The target is an ABC transporter family protein from Actinomycetes, possibly a single domain of it.

Target sequence: MTWAGVRIADVADEEFRRRLVVADNHAEVFAGTAREIVAGRLEPDDDRIRTALRTAVAEDVVEALPGGLDGVIAAGGSDLSGGQRQRLQLARAVYAAPDVLLAIDPTSAVDATTEAAMIDRLREARRDMTTVVTASSPLVLDRADEVVLLVDGHAASVGTHADLLRRDSAYRELVTRTQNDGEQVDDE

Starting minibinder sequence: GLYEVDEEDAEELNALLDEPEPDIAAVAELAIRIIKKYPGKSAREKLAPMINGIGALLVFFFDDDQ

Predicted complex (target, then binder):
């Protein structure tokens, strides 16, 4: 056994495989300290955790806890709002740093100012990686490199937000209805 | 929750992403099929209207290493 030969073969196999992670940011958080929740099954590094919290605009959630990163969050995150839980789950996804992130509606429970900050910071933090999100917000759509309209699980249109607004009436209708979700009512 | 995608799905998606000019439509269709496998019941209920006939928007932020 040669040190170099064994080492090179093992490393090469792992380096060819990109890690793909699905992030369900609507799932309940497990009980634990904020540190444990963000790091998940990975080794905690407080500087990296704080960076992930900043990216997800979740620093305030942790600062409000007695004990900060040592603060305990109950099972299911019942002490947190839906938006706070969503931001912590995004921080966990950022901390994991997968090569490809498939995130489910990661900003749906936050206001527009927070959403814009989350997406801008997420894009910067992951500029060397691929991120795919489900989204309905124009803020997210406008920041995307590509948008795909899926109908019945099939791609109906592909392009930038600006291009699709210009050339796709079904896209315009969908975006307009999503923006006016509270006003899109059949009971008039 | 975080879910690592199993080896077969990861190989298929990475093969599409590794093409010189990736077919974004194909990537999106595979991505949504993968997403449907892993989220809990609550996330599936949120995805169902987007997938089953109303329309879903899948947004991409690519590696900008060009």
């Amino acid at each position: 056994m040669t040190w170099a030969g064994v080492r090179i073969a093992d490393v090469a196999d792992e380096e060819f495989r990109r890690r793909l992670v699905v992030a369900d940011n609507h799932a309940e958080v497990f009980a634990g300290t904020a540190r444990e929740i963000v790091a998940g099954r990975l080794e905690p590094d407080d500087d990296r955790i704080r960076t992930a919290l900043r990216t997800a605009v979740a620093e305030d959630v942790v600062e409000a806890l007695p004990g900060g990163l040592d603060g305990v969050i109950a099972a299911g995150g019942s002490d947190l709002s839906g938006g706070q839980r969503q931001r912590l789950q995004l921080a966990r996804a950022v901390y994991a740093a997968p090569d490809v992130l498939l995130a489910i509606d990661p900003t749906s429970a936050v206001d527009a100012t927070t959403e814009a900050a989350m997406i801008d910071r997420l894009r910067e933090a992951r500029r060397d990686m691929t991120t795919v999100v489900t989204a309905s917000s124009p803020l997210v759509l406008d920041r995307a490199d590509e948008v795909v309209l899926l109908v019945d699980g099939h791609a109906a249109s592909v392009g930038t937000h600006a291009d699709l607004l210009r050339r796709d009436s079904a896209y315009r209708e969908l975006v307009t209805r999503t923006q006016n979700d509270g006003e899109q009512v059949d009971d008039e | 929750g975080l879910y690592e995608v199993d080896e077969e799905d990861a190989e298929e998606l990475n093969a599409l992403l590794d093409e010189p000019e990736p077919d974004i439509a194909a990537v999106a269709e595979l991505a949504i099929r993968i997403i449907k496998k892993y989220p809990g019941k609550s996330a599936r209920e949120k995805l169902a209207p987007m997938i089953n006939g109303i329309g879903a928007l899948l947004v991409f932020f690519f590696d900008d290493d060009q």

All structures and binding effects here are computed, not measured, and may be mistaken.

What happens on changing the binder's valine 5 to phenylalanine and isoleucine 54 to methionine? Both sit in loops, Val5 against target Leu20 and Val21, and Ile54 grazing target Leu174. The pair is predicted to diminish binding. Met54 gains hydrophobic neighbors, but Phe5 loses the backbone hydrogen bond to Leu20, and nearby salt bridges disappear. The ring may crowd this stretch.

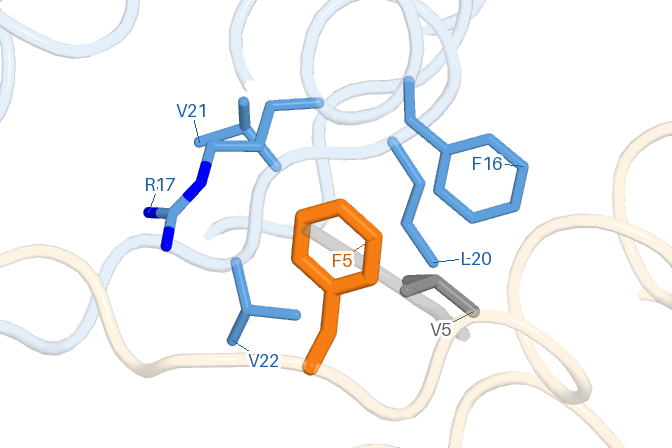
Valine 5 to phenylalanine, with the old side chain gray, the new one orange, and target residues including Leu20 and Val21 blue. These views use one predicted model apiece and draw its polar contacts as dashes; the discussion ignores those that don't recur across predictions.

How does the binder respond to asparagine 14 to histidine? This first-helix residue touches target Arg18 and hydrogen-bonds to its backbone. The substitution is predicted to be tolerated, with little change. His14 gives up the bond but reaches target Val100, perhaps an even trade.

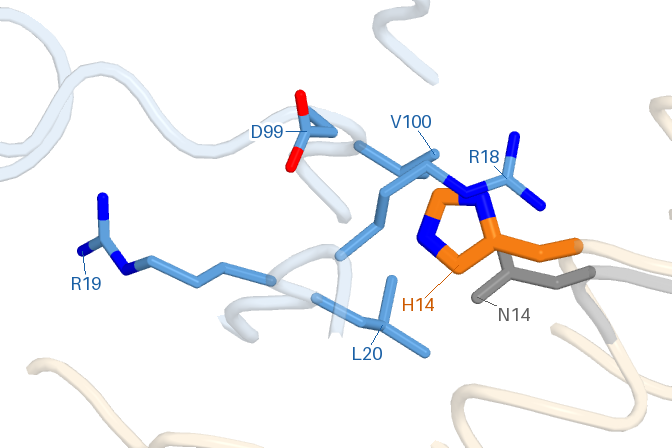
Asparagine 14 to histidine, near target Arg18 and Val100.

What about alanine 56 to glutamine with phenylalanine 60 to valine, in the binder's second strand? Ala56 bonds to the backbone of target Leu150, while Phe60 covers target Val132, Glu146 and Val148 and makes backbone bonds of its own. Predicted binding is weaker. Both positions lose their backbone bonds, and Val60 moves to target Val133 and Ala144, suggesting that the strand has slipped.

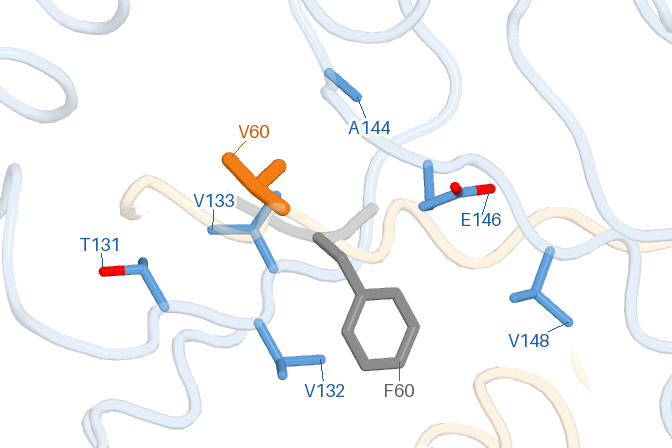
Phenylalanine 60 to valine, among target Val132, Val133, Ala144 and Val148.

How does alanine 56 to glutamate fare, where the methyl group rests against target Leu150? It is predicted to be damaging. Glu56 keeps the backbone bond but loses the packing, and the preceding loop lets go of target Asp152 and Gly153. A long, charged side chain probably fits poorly here.

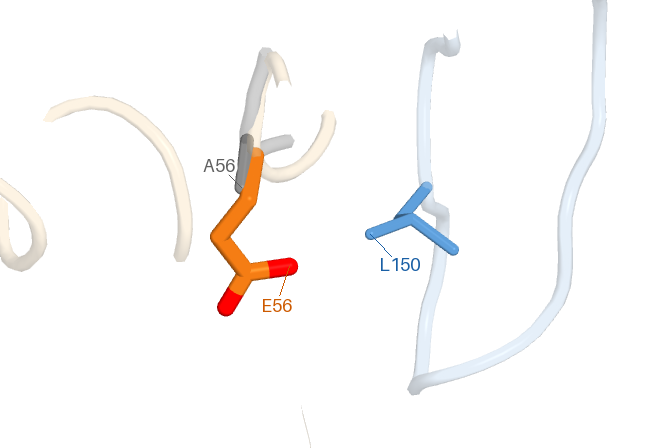
Alanine 56 to glutamate, beside target Leu150.

What follows from aspartate 63 to proline in the binder's tail? Asp63 touches target Asp128 and Met129, sharing a backbone bond with the latter. The substitution is predicted to boost binding, and this variant becomes the baseline. Pro63 loses the bond but adds target Thr130. It may help by stiffening the tail and removing a negative charge beside Asp128.

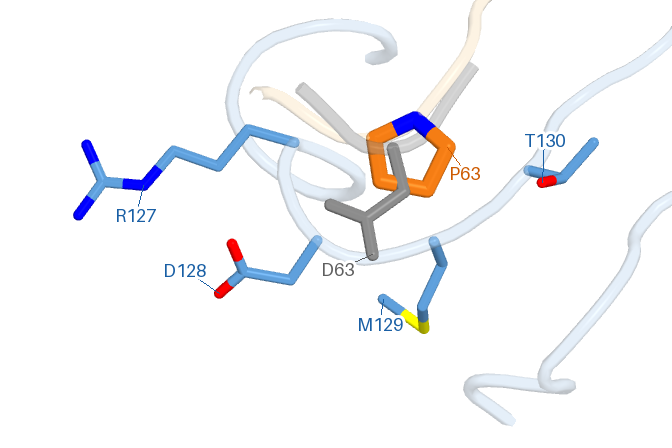
Aspartate 63 to proline, alongside target Asp128, Met129 and Thr130.

What if binder glutamate 29 goes to asparagine and leucine 58 to histidine? Glu29, in the second helix, lies against target His154 and Ala155; Leu58, in the second strand, meets target Val132, Thr134 and Leu150. Predicted binding is far weaker. Asn29 retains only a hydrogen bond to Ala155, while His58 takes over the target partners of binder Val59. A polar ring in a hydrophobic site may push the strand out of register.

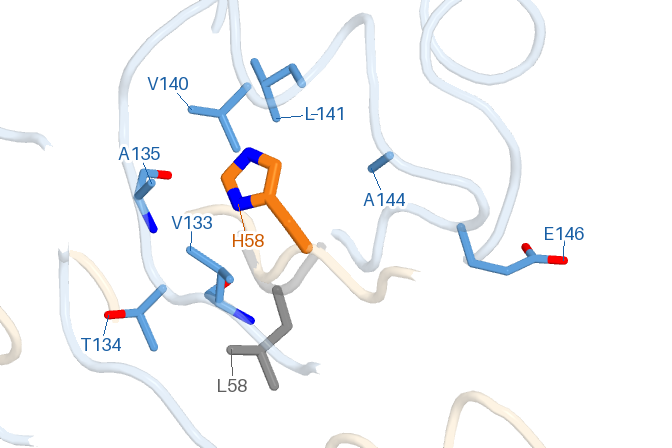
Leucine 58 to histidine, near target Val133, Val140 and Ala144.

Where do aspartate 9 to glutamate and isoleucine 24 to arginine lead? Binder Asp9 only brushes target Leu20, and Ile24, in the second helix, leans on target Val158. Together they are predicted to be severely damaging. Glu9 makes no lasting contact, and Arg24 forms a salt bridge with target Glu146, which binder Phe62 stops touching. These contacts do not explain so large a drop.

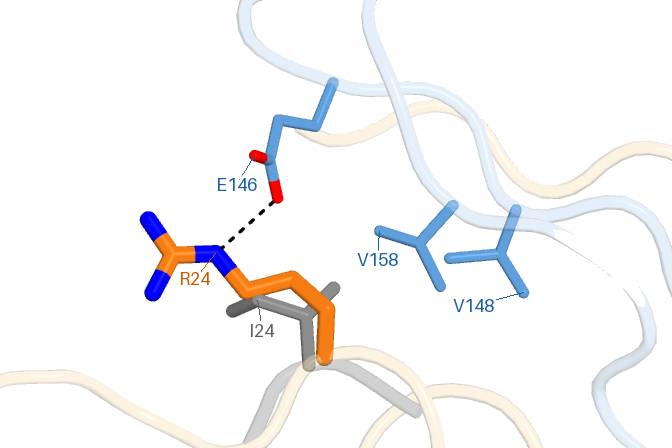
Isoleucine 24 to arginine, with target Glu146 and Val158.

How do alanine 43 to valine and isoleucine 54 to proline perform? Ala43, in the binder's third helix, skims target Asp24 and Ile104, and Ile54 now touches target Arg177. The pair is predicted to be advantageous, and both join Pro63 in the baseline. Val43 remains peripheral, while Pro54 adds target Leu174. Proline may steady the loop entering the strand, though either substitution could be responsible.

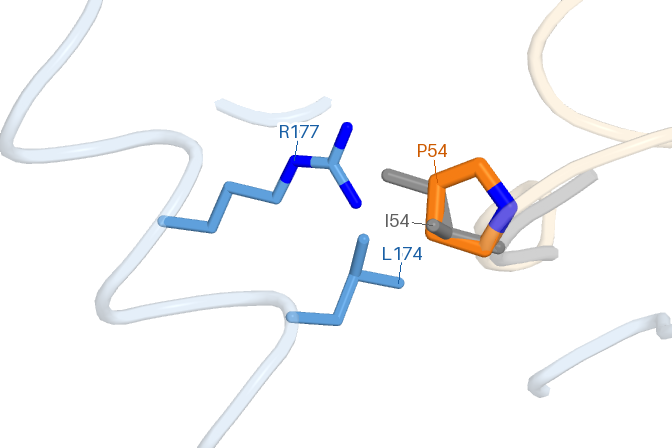
Isoleucine 54 to proline, next to target Leu174 and Arg177.

What does alanine 56 to lysine do? In this baseline, Ala56 holds target Leu150 through its backbone alone. Predicted binding weakens. Lys56 keeps that bond, but binder Ile51 loses its bond to target Asp152. Since variants with glutamine and glutamate also fell behind, length or polarity seems a likelier problem than the sign of the charge.

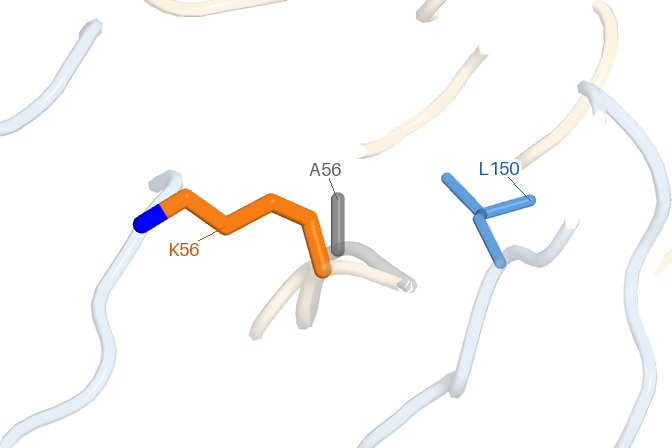
Alanine 56 to lysine, beside target Leu150.

What comes of isoleucine 24 to threonine with methionine 50 to valine? Binder Ile24 contacts target Glu146 and Val158, and Met50, in the third helix, grazes target Leu174. This variant is predicted to diminish binding. Thr24 adds a hydrogen bond to Glu146, but Val50 has no steady partner and Ile51 again releases Asp152. The new bond may not repay the lost hydrophobic bulk.

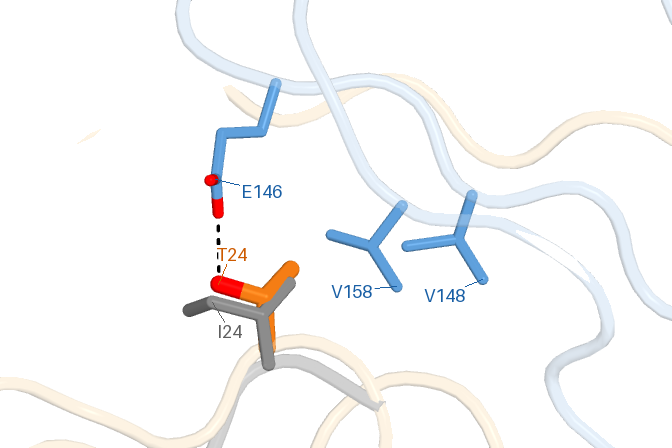
Isoleucine 24 to threonine, with target Glu146 and Val158.

How about asparagine 14 to tyrosine and isoleucine 24 to tryptophan? Binder Asn14 rests on target Arg18, and Ile24 on target Glu146 and Val158. Predicted binding comes out weaker. Tyr14 gains target Val100 and a hydrogen bond to the Arg19 backbone, but Trp24 loses Val158. The tryptophan may be too bulky, although its effect is not isolated.

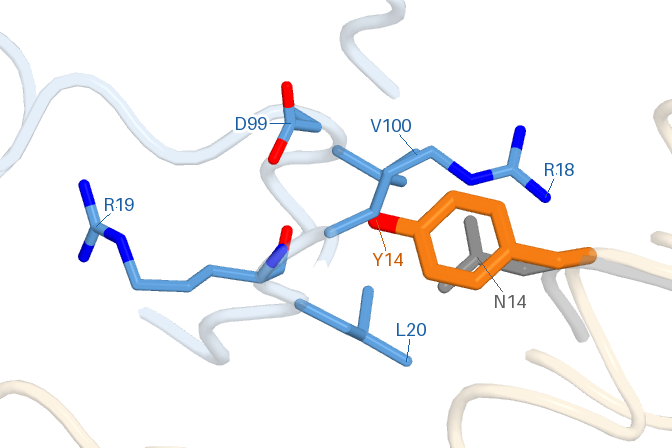
Asparagine 14 to tyrosine, near target Arg18, Arg19 and Val100.

What results from leucine 57 to tyrosine and valine 59 to tryptophan? In the binder's second strand, Leu57 nestles among target Leu141, Leu149, Tyr171 and Leu174, and Val59 among target Val133, Val140 and Ala144. The pair is predicted to diminish binding sharply. Both rings keep the backbone bonds and find new neighbors, but Leu149 and Val140 drop away. They probably overfill sites suited to smaller side chains.

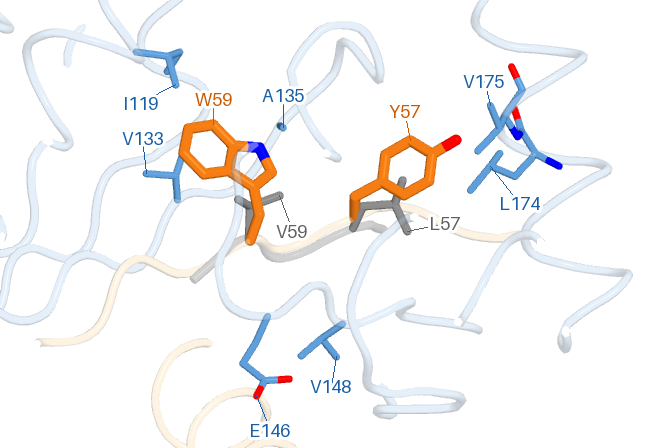
Leucine 57 to tyrosine and valine 59 to tryptophan, amid target Ile119, Val133, Leu174 and Val175.

What is the effect of leucine 58 to asparagine with proline 63 to aspartate? Binder Leu58 spans target Val132, Thr134 and Leu150, and Pro63 lies along target Asp128 to Thr130. Predicted binding is much weaker. Both new residues make only glancing contact, and binder Leu57 loses its backbone bond to target Ala135. Undoing the proline likely costs something, and polar Asn58 may unseat the strand.

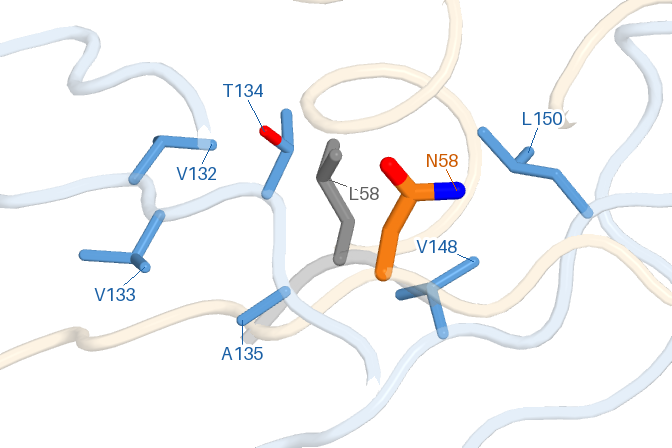
Leucine 58 to asparagine, among target Val132, Thr134 and Leu150.

And leucine 2 to isoleucine with leucine 58 to alanine? Leu2, in the binder's first strand, touches target Val21, Ala23, Arg92 and Ala93, while Leu58 fills the site by target Val132 and Leu150. The combination is predicted to be damaging. Ile2 keeps the same partners, whereas Ala58 retains only its backbone bond to target Val148, so a cavity there is the likelier cause.

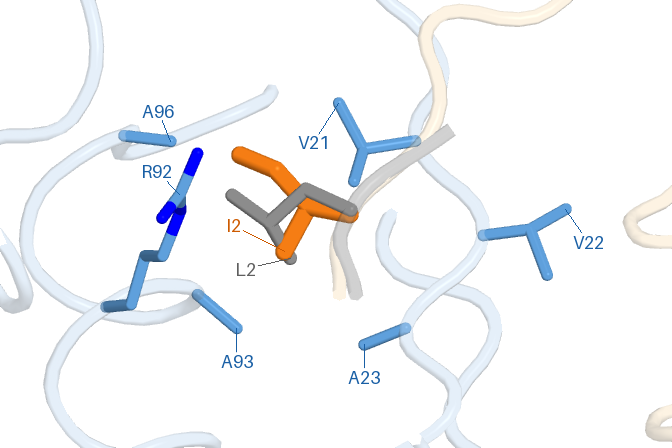
Leucine 2 to isoleucine, against target Val21, Ala23, Arg92 and Ala93.

How does the binder take leucine 17 to aspartate and glutamate 29 to glycine? Both are helical, with Leu17 meeting target Thr130 and Glu29 meeting target His154 and Ala155. The variant is predicted to be highly damaging. It cannot be placed reliably on the target, so its contacts are unknown. Aspartate and glycine both favor helices less, and may loosen the fold.

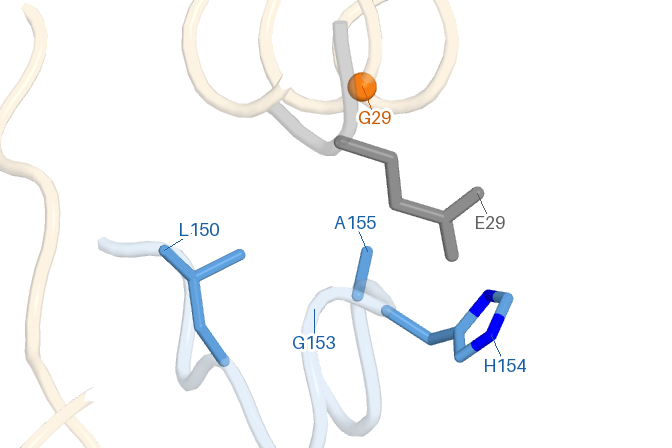
Glutamate 29 to glycine, near target His154 and Ala155.

What does tyrosine 3 to threonine change? Tyr3, in the binder's first strand, lies against target Val22 and bonds to its backbone. Predicted binding is essentially unchanged. Thr3 loses the packing but keeps the bond, suggesting that strand pairing matters more here than the ring.

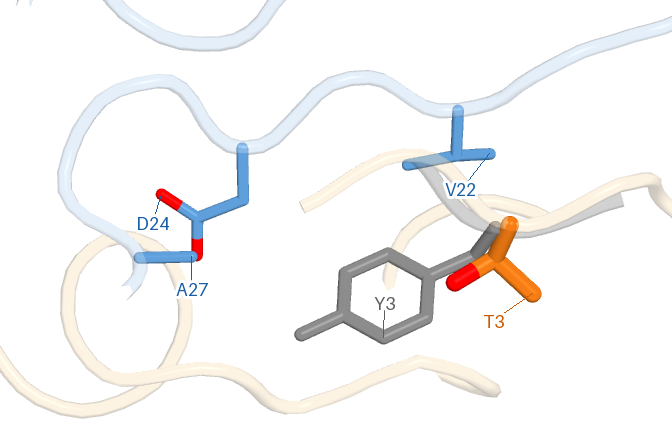
Tyrosine 3 to threonine, beside target Val22.

What happens with glutamate 7 to proline and asparagine 14 to histidine? In the binder's first helix, Glu7 forms a salt bridge with target Arg17, and Asn14 touches target Arg18. Predicted binding is stronger, and both substitutions are kept. Pro7 has no lasting target contact, while His14 reaches Arg18, Asp99 and Val100. Proline may brace the start of the helix, but His14 was neutral alone only in an earlier baseline, so neither can take sole credit.

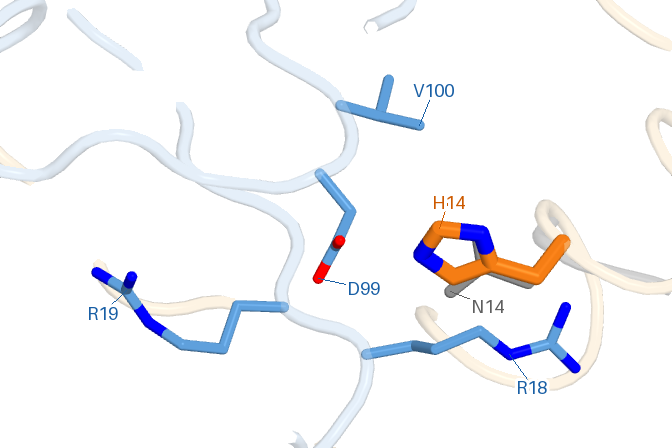
Asparagine 14 to histidine, with target Arg18, Asp99 and Val100.

The best design overall carries Pro7, His14, Val43, Pro54 and Pro63. It is predicted to bind far more strongly than the start, with a confidently modelled interface.

Final sequence: GLYEVDPEDAEELHALLDEPEPDIAAVAELAIRIIKKYPGKSVREKLAPMINGPGALLVFFFPDDQ

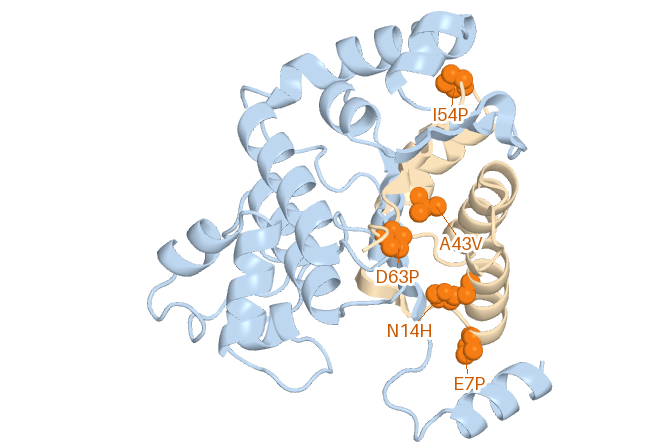
The final complex, with the target pale blue, the binder pale orange and the substituted side chains as orange spheres.

The predictions favor a binder whose second strand stays in register between target Thr131 to Ala135 and Asp145 to Leu150. That means a small Ala56, aliphatic Leu57, Leu58 and Val59, and an aromatic Phe60. The binder's first strand and Val5 pair with target Leu20 to Asp24, where position 3 can do without its ring. On the helices, the predictions favor keeping Leu17, Ile24 and Glu29, with histidine accepted at 14. Proline is favored at 63 and, alongside other substitutions, at 7 and 54.

They disfavor long polar residues at 56 and, judging from paired substitutions, polar or tiny residues at 58, large rings at 5, 24, 57 and 59, and helix-weakening residues at 17 and 29. An added salt bridge or hydrogen bond does not by itself make predicted binding stronger.